Nanobody variants against a HicB family antitoxin

The target was a type II toxin-antitoxin system HicB family antitoxin from Verrucomicrobiota.

Target sequence: MKTIHAVFQNDGEWFIARCLDLPVTTQGKTLAAAKKNLQEAVELYLETWGKSKKFRPAREVYLTSMEVSG

Starting nanobody, numbered sequentially along the chain: QVQLQESGGGLVQPGGSLRLSCAASGFTISGSTMNWVRQAPGEGREWVSSIFVESNYKYYADSVKGRFTIARDNVKNTLYLLMDSLKSDDTAVYYCARGRPNFIFILIGLDSWGQGTQVTVSS

The two are predicted to dock like this:
């Protein structure tokens, strides 16, 4: 069992899930669907490509919001 | 049968623009993830851009972000790549490819490919 980090965004009527540790992005009509799709896609990615690449997810990930002038 | 046919390539000067098309038949692109991939002479394949066609969510390689636009026309069942501010490094054969529904991988799970269209940016 491995831990990955992901960002989920609502982009209109869809949720977009982007893995931070691997080049994998998925979509779903609900947050749960997008998360399920991300898990499946990451598992497929690791099965297909993970044998030739060392996978080391970030230990800690911080997400924040900042106000900027514009 | 599933077929993808690219067109619109050609010779262009640096700073120029081209519009590539990919006509799809044998399936409806609206339910798919569609991709552009390029290959320069003597090089491996390089992912350029992907789209979740139904949601219209678009994704780009850093090397083309801000210069290239992926687009689709569901009625014509056609994928496009609008290329602006072309550079000599963009010289390659450009392929469209069908990916898995709801998953965007870089170069993984692309099950149908077109024949490619040559883009040459002369300096």
């Amino acid at each position: 069992m491995k831990t990955i980090h992901a960002v989920f965004q609502n982009d209109g009527e869809w949720f977009i899930a982007r893995c931070l540790d691997l080049p994998v992005t998925t979509q779903g009509k609900t947050l749960a669907a997008a998360k399920k799709n991300l898990q499946e896609a990451v598992e497929l990615y690791l099965e297909t490509w993970g044998k030739s690449k060392k996978f080391r997810p970030a230990r800690e990930v911080y997400l924040t919001s900042m106000e900027v002038s514009g | 049968q599933v077929q993808l046919q690219e067109s619109g390539g050609g010779l262009v000067q640096p700073g120029g623009s081209l519009r590539l098309s990919c006509a799809a038949s044998g399936f409806t692109i609206s339910g798919s993830t569609m991709n552009w991939v390029r290959q320069a002479p003597g090089e491996g394949r390089e992912w350029v851009s992907s789209i979740f066609v139904e949601s219209n969510y678009k994704y780009y390689a850093d090397s083309v972000k801000g210069r290239f636009t992926i687009a689709r026309d569901n009625v014509k069942n056609t994928l496009y790549l609008l290329m602006d501010s072309l550079k000599s490094d963009d010289t390659a054969v450009y392929y469209c490819a069908r990916g898995r529904p709801n998953f965007i991988f870089i170069l993984i799970g692309l099950d149908s490919w077109g024949q490619g269209t040559q883009v040459t940016v002369s300096s």

All structures and changes in binding described here were predicted, and none was measured.

Step 1. Tyr57→Phe + Asn102→Leu versus the starting design, the first incumbent: the predicted advantage went to the incumbent. Binder Tyr57 in CDR2 had rested against target Ile16, while Asn102 in CDR3 had hydrogen-bonded to target Gln27 through both backbone and side chain. The variant could not be placed reliably. Leucine cannot make that side-chain bond, a plausible cost, but the two replacements were not separated.

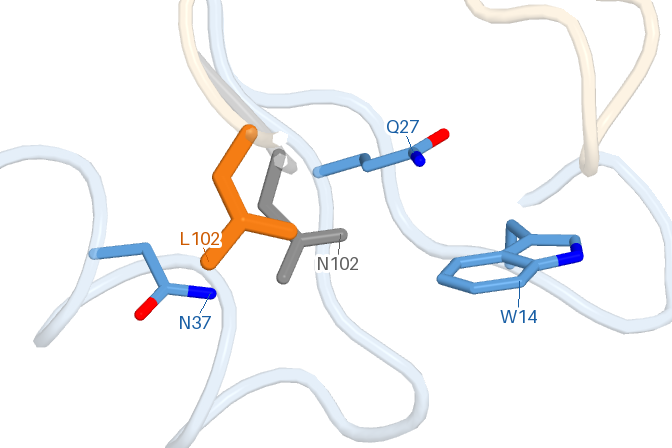
Asn102→Leu, with the old side chain in gray, the new one in orange, and target Trp14, Gln27 and Asn37 in blue. These views use one predicted model apiece and draw its polar contacts as dashes; the discussion ignores those that don't recur across predictions.

Step 2. In a word, the prediction for Phe105→Arg + Ile108→Met was worse. In the binder's CDR3, Phe105 had touched target Val24, Ala41 and Leu44, and Ile108 had touched target Tyr45 and Trp49. No dependable pose emerged for the variant. A charged arginine probably suited this nonpolar surface poorly, although the methionine may have contributed.

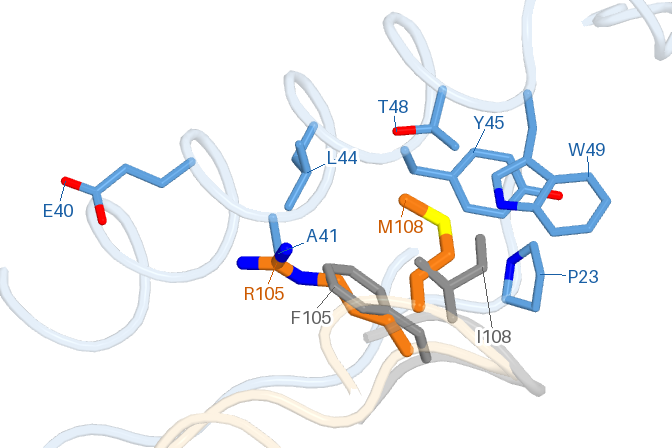
Phe105→Arg + Ile108→Met near target Ala41, Leu44, Tyr45 and Trp49.

Step 3. Carrying Ser55→Thr, the binder was predicted to bind worse than the incumbent. This CDR2 serine had lain against target Trp14 and hydrogen-bonded to target Gln27. Threonine kept a hydroxyl, so its added methyl group may have crowded the site, but the variant's pose was too uncertain to tell.

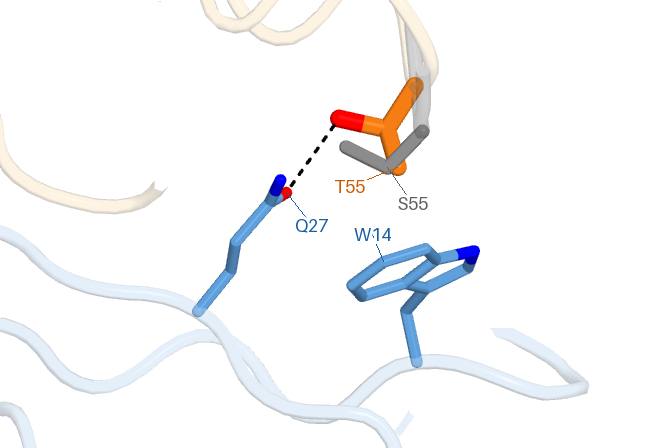
Ser55→Thr beside target Trp14 and Gln27.

Step 4. For Phe103→Leu + Phe105→Ile, predicted affinity went up, and the variant became the incumbent. In CDR3, Leu103 kept the old ring's contacts with target Thr26, Asn37, Glu40 and Ala41. Binder Ile105 still touched target Ala41 and Leu44 and exchanged Val24 for Tyr45. Nearby, binder Arg100 left target Leu44 for a salt bridge with Glu40, and binder Ile108 gained target Leu44 and Thr48. The smaller side chains may have let the loop settle against the target helix, though neither replacement could be credited alone.

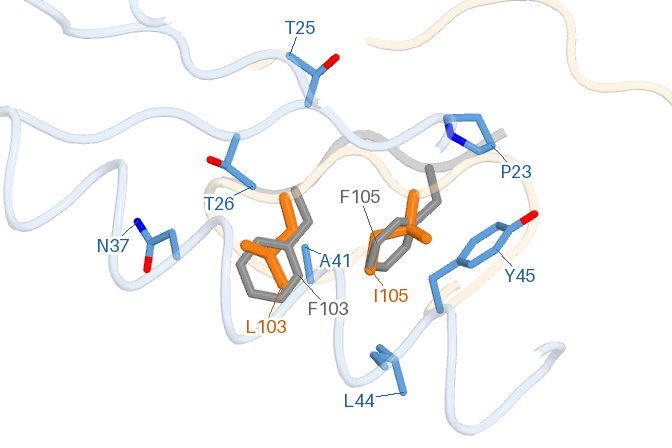
Phe103→Leu + Phe105→Ile with target Thr26, Asn37, Ala41, Leu44 and Tyr45.

Step 5. Phe52→Asn versus the incumbent: a large predicted advantage to the incumbent. The CDR2 phenylalanine had covered the target's strand residues Ile16, Thr25, Thr26 and Gln27. With asparagine there was no reliable pose, and a short polar amide was probably a poor substitute for that broad packing surface.

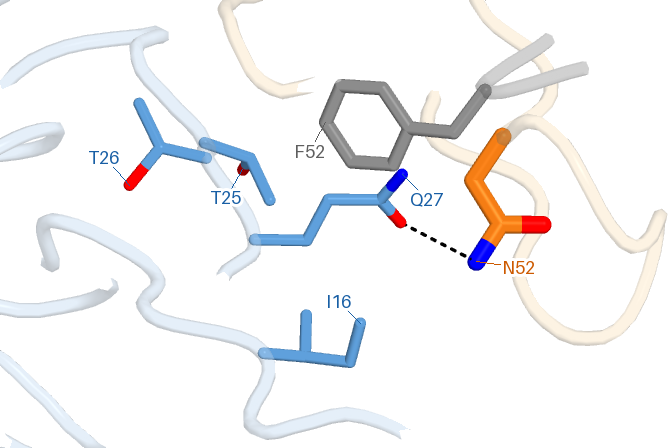
Phe52→Asn with target Ile16, Thr25, Thr26 and Gln27.

Step 6. Summed up briefly, the prediction for Phe52→Ser was far worse. Serine offered even less surface to the target strands than asparagine had, and the binder's placement was again uncertain. Both results suggested that the packing supplied by the ring was important.

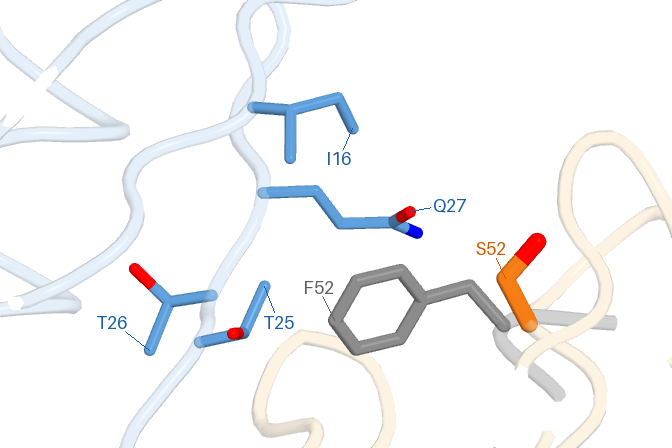
Phe52→Ser with target Ile16, Thr25, Thr26 and Gln27.

Step 7. With Ile108→Gly, the binder was expected to bind about as well as the incumbent, which was retained. Isoleucine had contacted target Leu44, Tyr45, Thr48 and Trp49, whereas glycine only grazed Trp49. The backbone of binder Leu107 gained a hydrogen bond to that tryptophan, and binder Phe52 lost target Ile16. The new bond may have offset the lost packing, or bulk at position 108 may have mattered little.

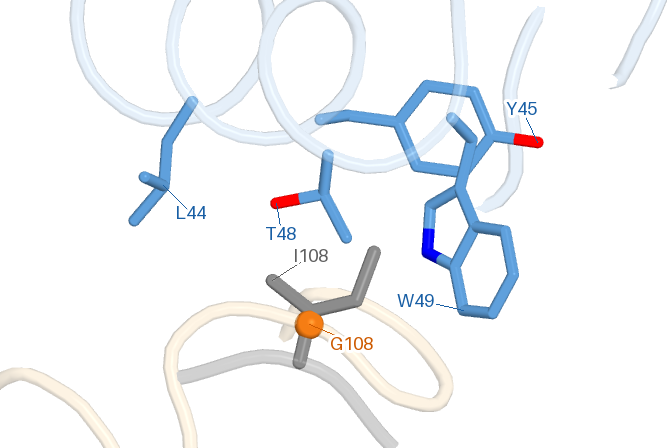
Ile108→Gly with target Leu44, Tyr45, Thr48 and Trp49.

Step 8. For Ile105→Lys, predicted affinity fell sharply. Isoleucine had sat against Ala41, Leu44 and Tyr45 on the target helix, and the variant gave no trustworthy pose. Burying a charge on this hydrophobic patch was the likely penalty, in line with the arginine-containing variant of step 2.

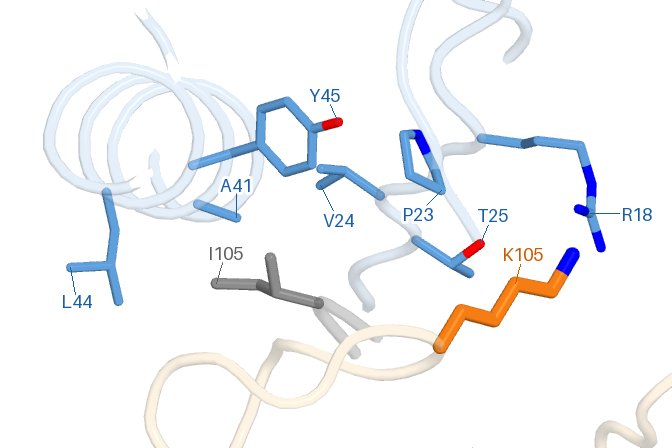
Ile105→Lys, laid onto the earlier design's pose, with target Val24, Ala41, Leu44 and Tyr45.

Step 9. Ile108→Val versus the incumbent: the predicted advantage went to the variant, which was carried forward. Valine kept target Leu44, Thr48 and Trp49 and gave up Tyr45, while binder Tyr57 gained target Thr25. A side chain shorter by one carbon may have fitted the helix more comfortably while retaining packing that glycine lacked, but the contacts did not clearly explain the gain.

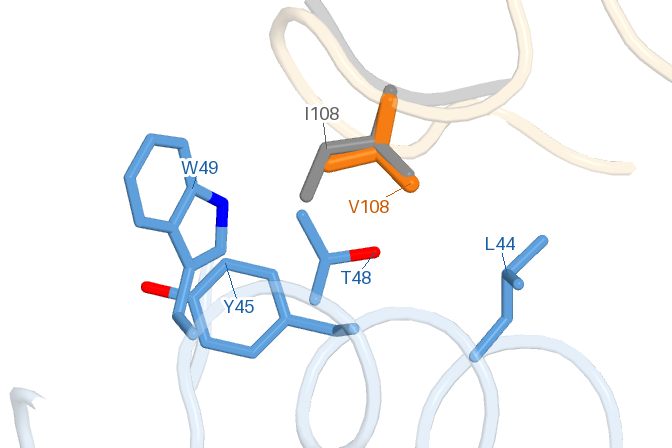
Ile108→Val with target Leu44, Tyr45, Thr48 and Trp49.

Step 10. The short verdict on Phe52→Met + Leu103→Phe was far worse predicted binding. Binder Phe52 had lain across the target strands, and Leu103 had reached target Thr26, Asn37, Glu40 and Ala41. The new contacts could not be assigned with confidence. Phenylalanine at 103 had been accommodated in the starting design, so suspicion fell more on the loss of the ring at 52, although this step did not isolate it.

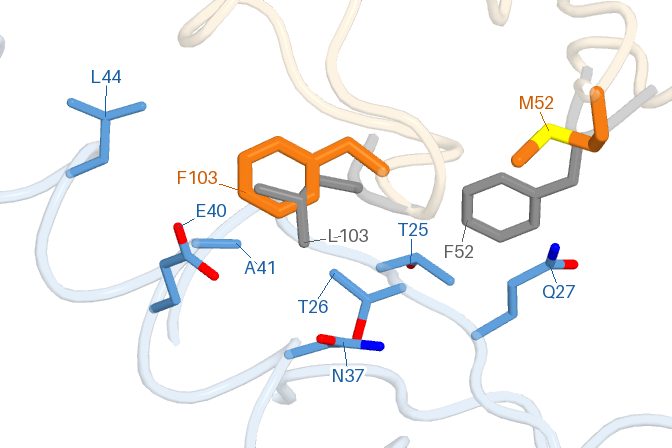
Phe52→Met + Leu103→Phe with target Thr25, Thr26, Gln27, Asn37, Glu40 and Ala41.

Step 11. Carrying Asn102→Gly, the binder was modelled as binding worse than the incumbent. The backbone hydrogen bond with target Gln27 survived, but the side-chain bond and packing disappeared. Binder Phe52 and Tyr57 also lost target Ile16 and Thr25, respectively, while binder Tyr59 gained target Thr25 and binder Arg100 gained target Leu44. Backbone pairing alone seemed insufficient, and glycine may also have loosened the loop.

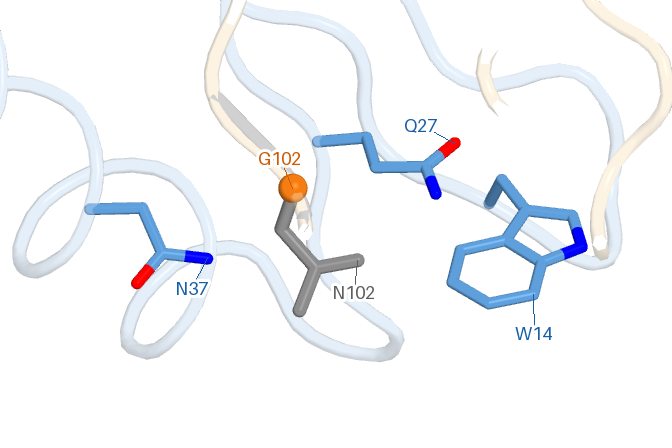
Asn102→Gly with target Trp14, Gln27 and Asn37.

Step 12. For Leu103→Tyr, computed affinity went down. Tyrosine still touched target Thr26, Asn37 and Ala41 and formed a hydrogen bond to Glu40, and binder Ile105 gained target Val24. However, binder Arg100 lost its salt bridge to target Glu40, and binder Tyr57 and Ile104 no longer packed against target Thr25. The bulky ring may have disturbed its neighbours more than its new bond was worth.

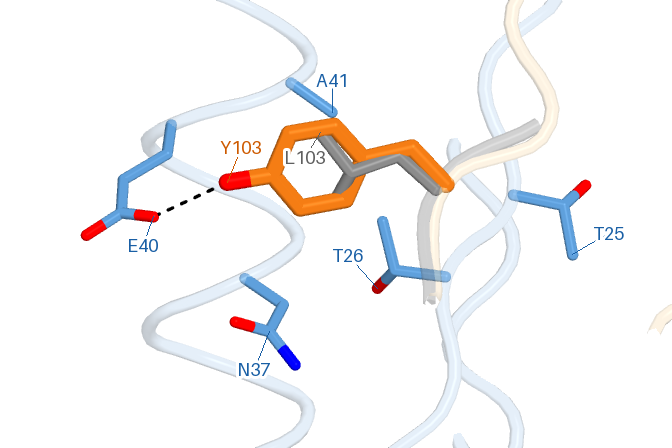
Leu103→Tyr with target Thr25, Thr26, Asn37, Glu40 and Ala41.

Step 13. Phe52→Ser versus the incumbent, which now included Val108: a large predicted advantage to the incumbent. As in step 6, removing the ring that covered target Ile16, Thr25, Thr26 and Gln27 left no convincing pose. The gain in CDR3 apparently could not make up for this loss in CDR2.

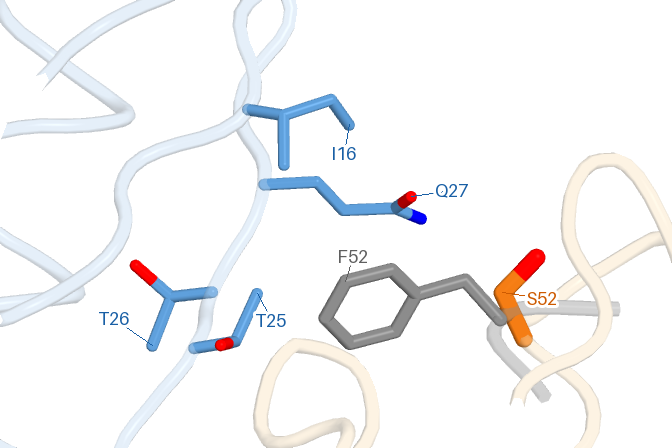
Phe52→Ser beside target Ile16, Thr25, Thr26 and Gln27.

Step 14. Put briefly, Ser55→Asp + Ile105→Val was predicted to be far worse. Binder Ser55 had engaged target Trp14 and Gln27, and binder Ile105 had engaged target Ala41, Leu44 and Tyr45. The variant's position on the target remained unresolved. Aspartate introduced a charge at a site beside an aromatic ring, and valine shortened a hydrophobic side chain, so either or both could have been responsible.

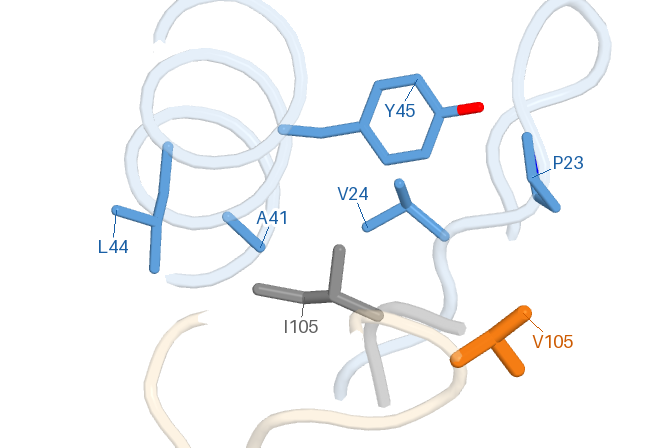
Ile105→Val with target Val24, Ala41, Leu44 and Tyr45.

Step 15. With Ile104→Val, the binder was expected to bind less well than the incumbent. This CDR3 residue kept its backbone hydrogen bond with target Thr25 but stopped packing against it, as did binder Tyr57. Isoleucine's extra carbon may have helped seat the loop along the target strand. The same shortening had been favorable at position 108, so its effect depended on the site.

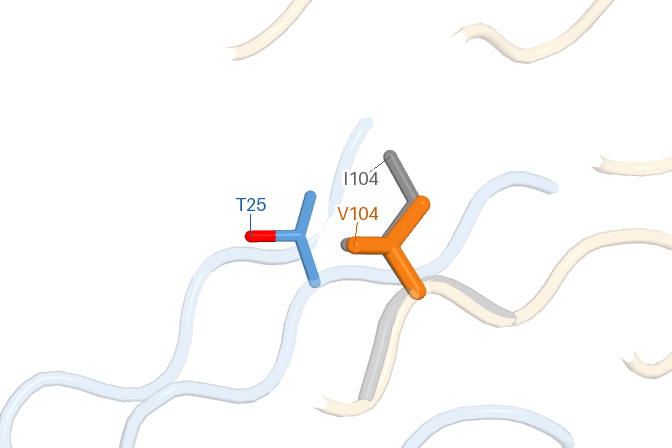
Ile104→Val beside target Thr25.

Step 16. For Phe52→Ile, predicted affinity dropped steeply. The ring had spanned target Ile16 and Thr25 through Gln27, and no reliable arrangement was found with isoleucine. Since a nonpolar replacement also fared badly, the site probably needed the size and flat shape of phenylalanine as well as its hydrophobicity.

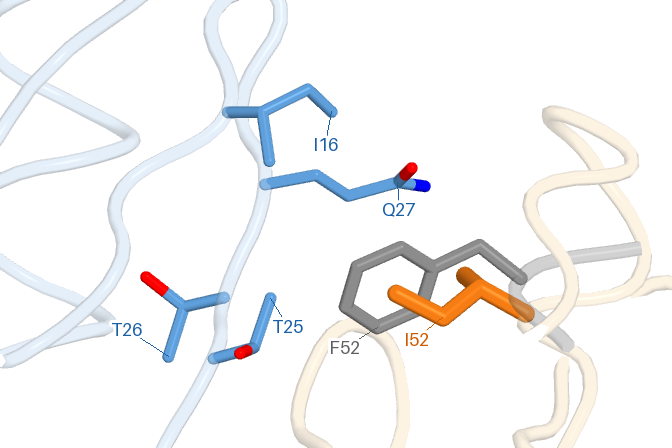
Phe52→Ile with target Ile16, Thr25, Thr26 and Gln27.

Step 17. Leu103→Gln versus the incumbent: the predicted advantage went to the variant, which became the incumbent. Glutamine kept target Thr26 and Ala41, gave up Asn37 and hydrogen-bonded to Glu40. Binder Tyr57 left target Thr25 to pack against and hydrogen-bond with target Asp11, binder Tyr59 took up the Thr25 contact, and binder Phe52 lost target Ile16. Unlike tyrosine, the slender glutamine bonded to target Glu40 while the salt bridge from binder Arg100 persisted, which may explain their opposite outcomes.

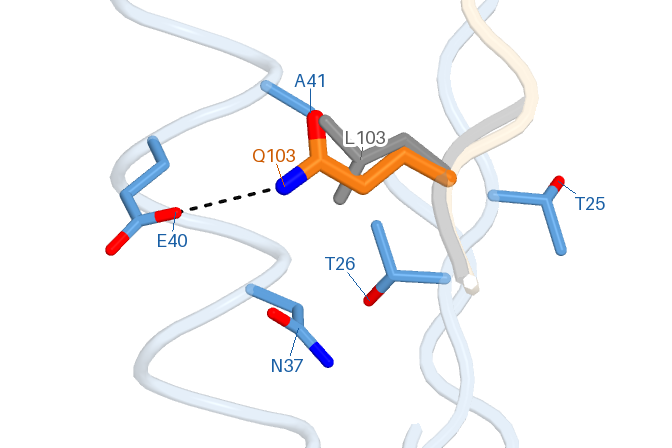
Leu103→Gln with target Thr25, Thr26, Asn37, Glu40 and Ala41.

The highest-ranked design in the series carried Phe103→Gln + Phe105→Ile + Ile108→Val relative to the starting nanobody and was predicted to bind far better, with a confidently modelled interface.

Final sequence: QVQLQESGGGLVQPGGSLRLSCAASGFTISGSTMNWVRQAPGEGREWVSSIFVESNYKYYADSVKGRFTIARDNVKNTLYLLMDSLKSDDTAVYYCARGRPNQIIILVGLDSWGQGTQVTVSS

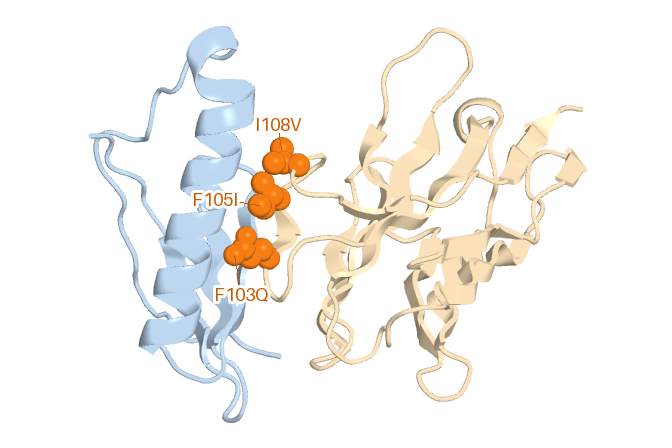
The whole final complex, with the target in pale blue, the binder in pale orange and the side chains that differ from the start as orange spheres.

The predictions favored a binder that paired its CDR3 backbone with the target while covering the neighbouring helix. Binder Asn102, Ile104 and Ile106 made backbone hydrogen bonds with target Gln27, Thr25 and Pro23, respectively. Asparagine, with its additional side-chain bond, was preferred to glycine at 102, and isoleucine to valine at 104. Facing target Glu40, the favored combination was a flexible hydrogen-bonding glutamine at 103 and a salt bridge from binder Arg100. The hydrophobic stretch from target Ala41 to Trp49 was best served by branched aliphatic side chains, isoleucine at 105 and valine at the more forgiving 108.

In CDR2, the predictions favored phenylalanine at 52 over the target strands, a small serine at 55 beside target Trp14 and Gln27, and a tyrosine at 57 that could reach target Asp11, although that position was never varied alone. They weighed most strongly against removing the ring at 52 or placing a positive charge at 105, and also against threonine at 55 and a bulky tyrosine at 103.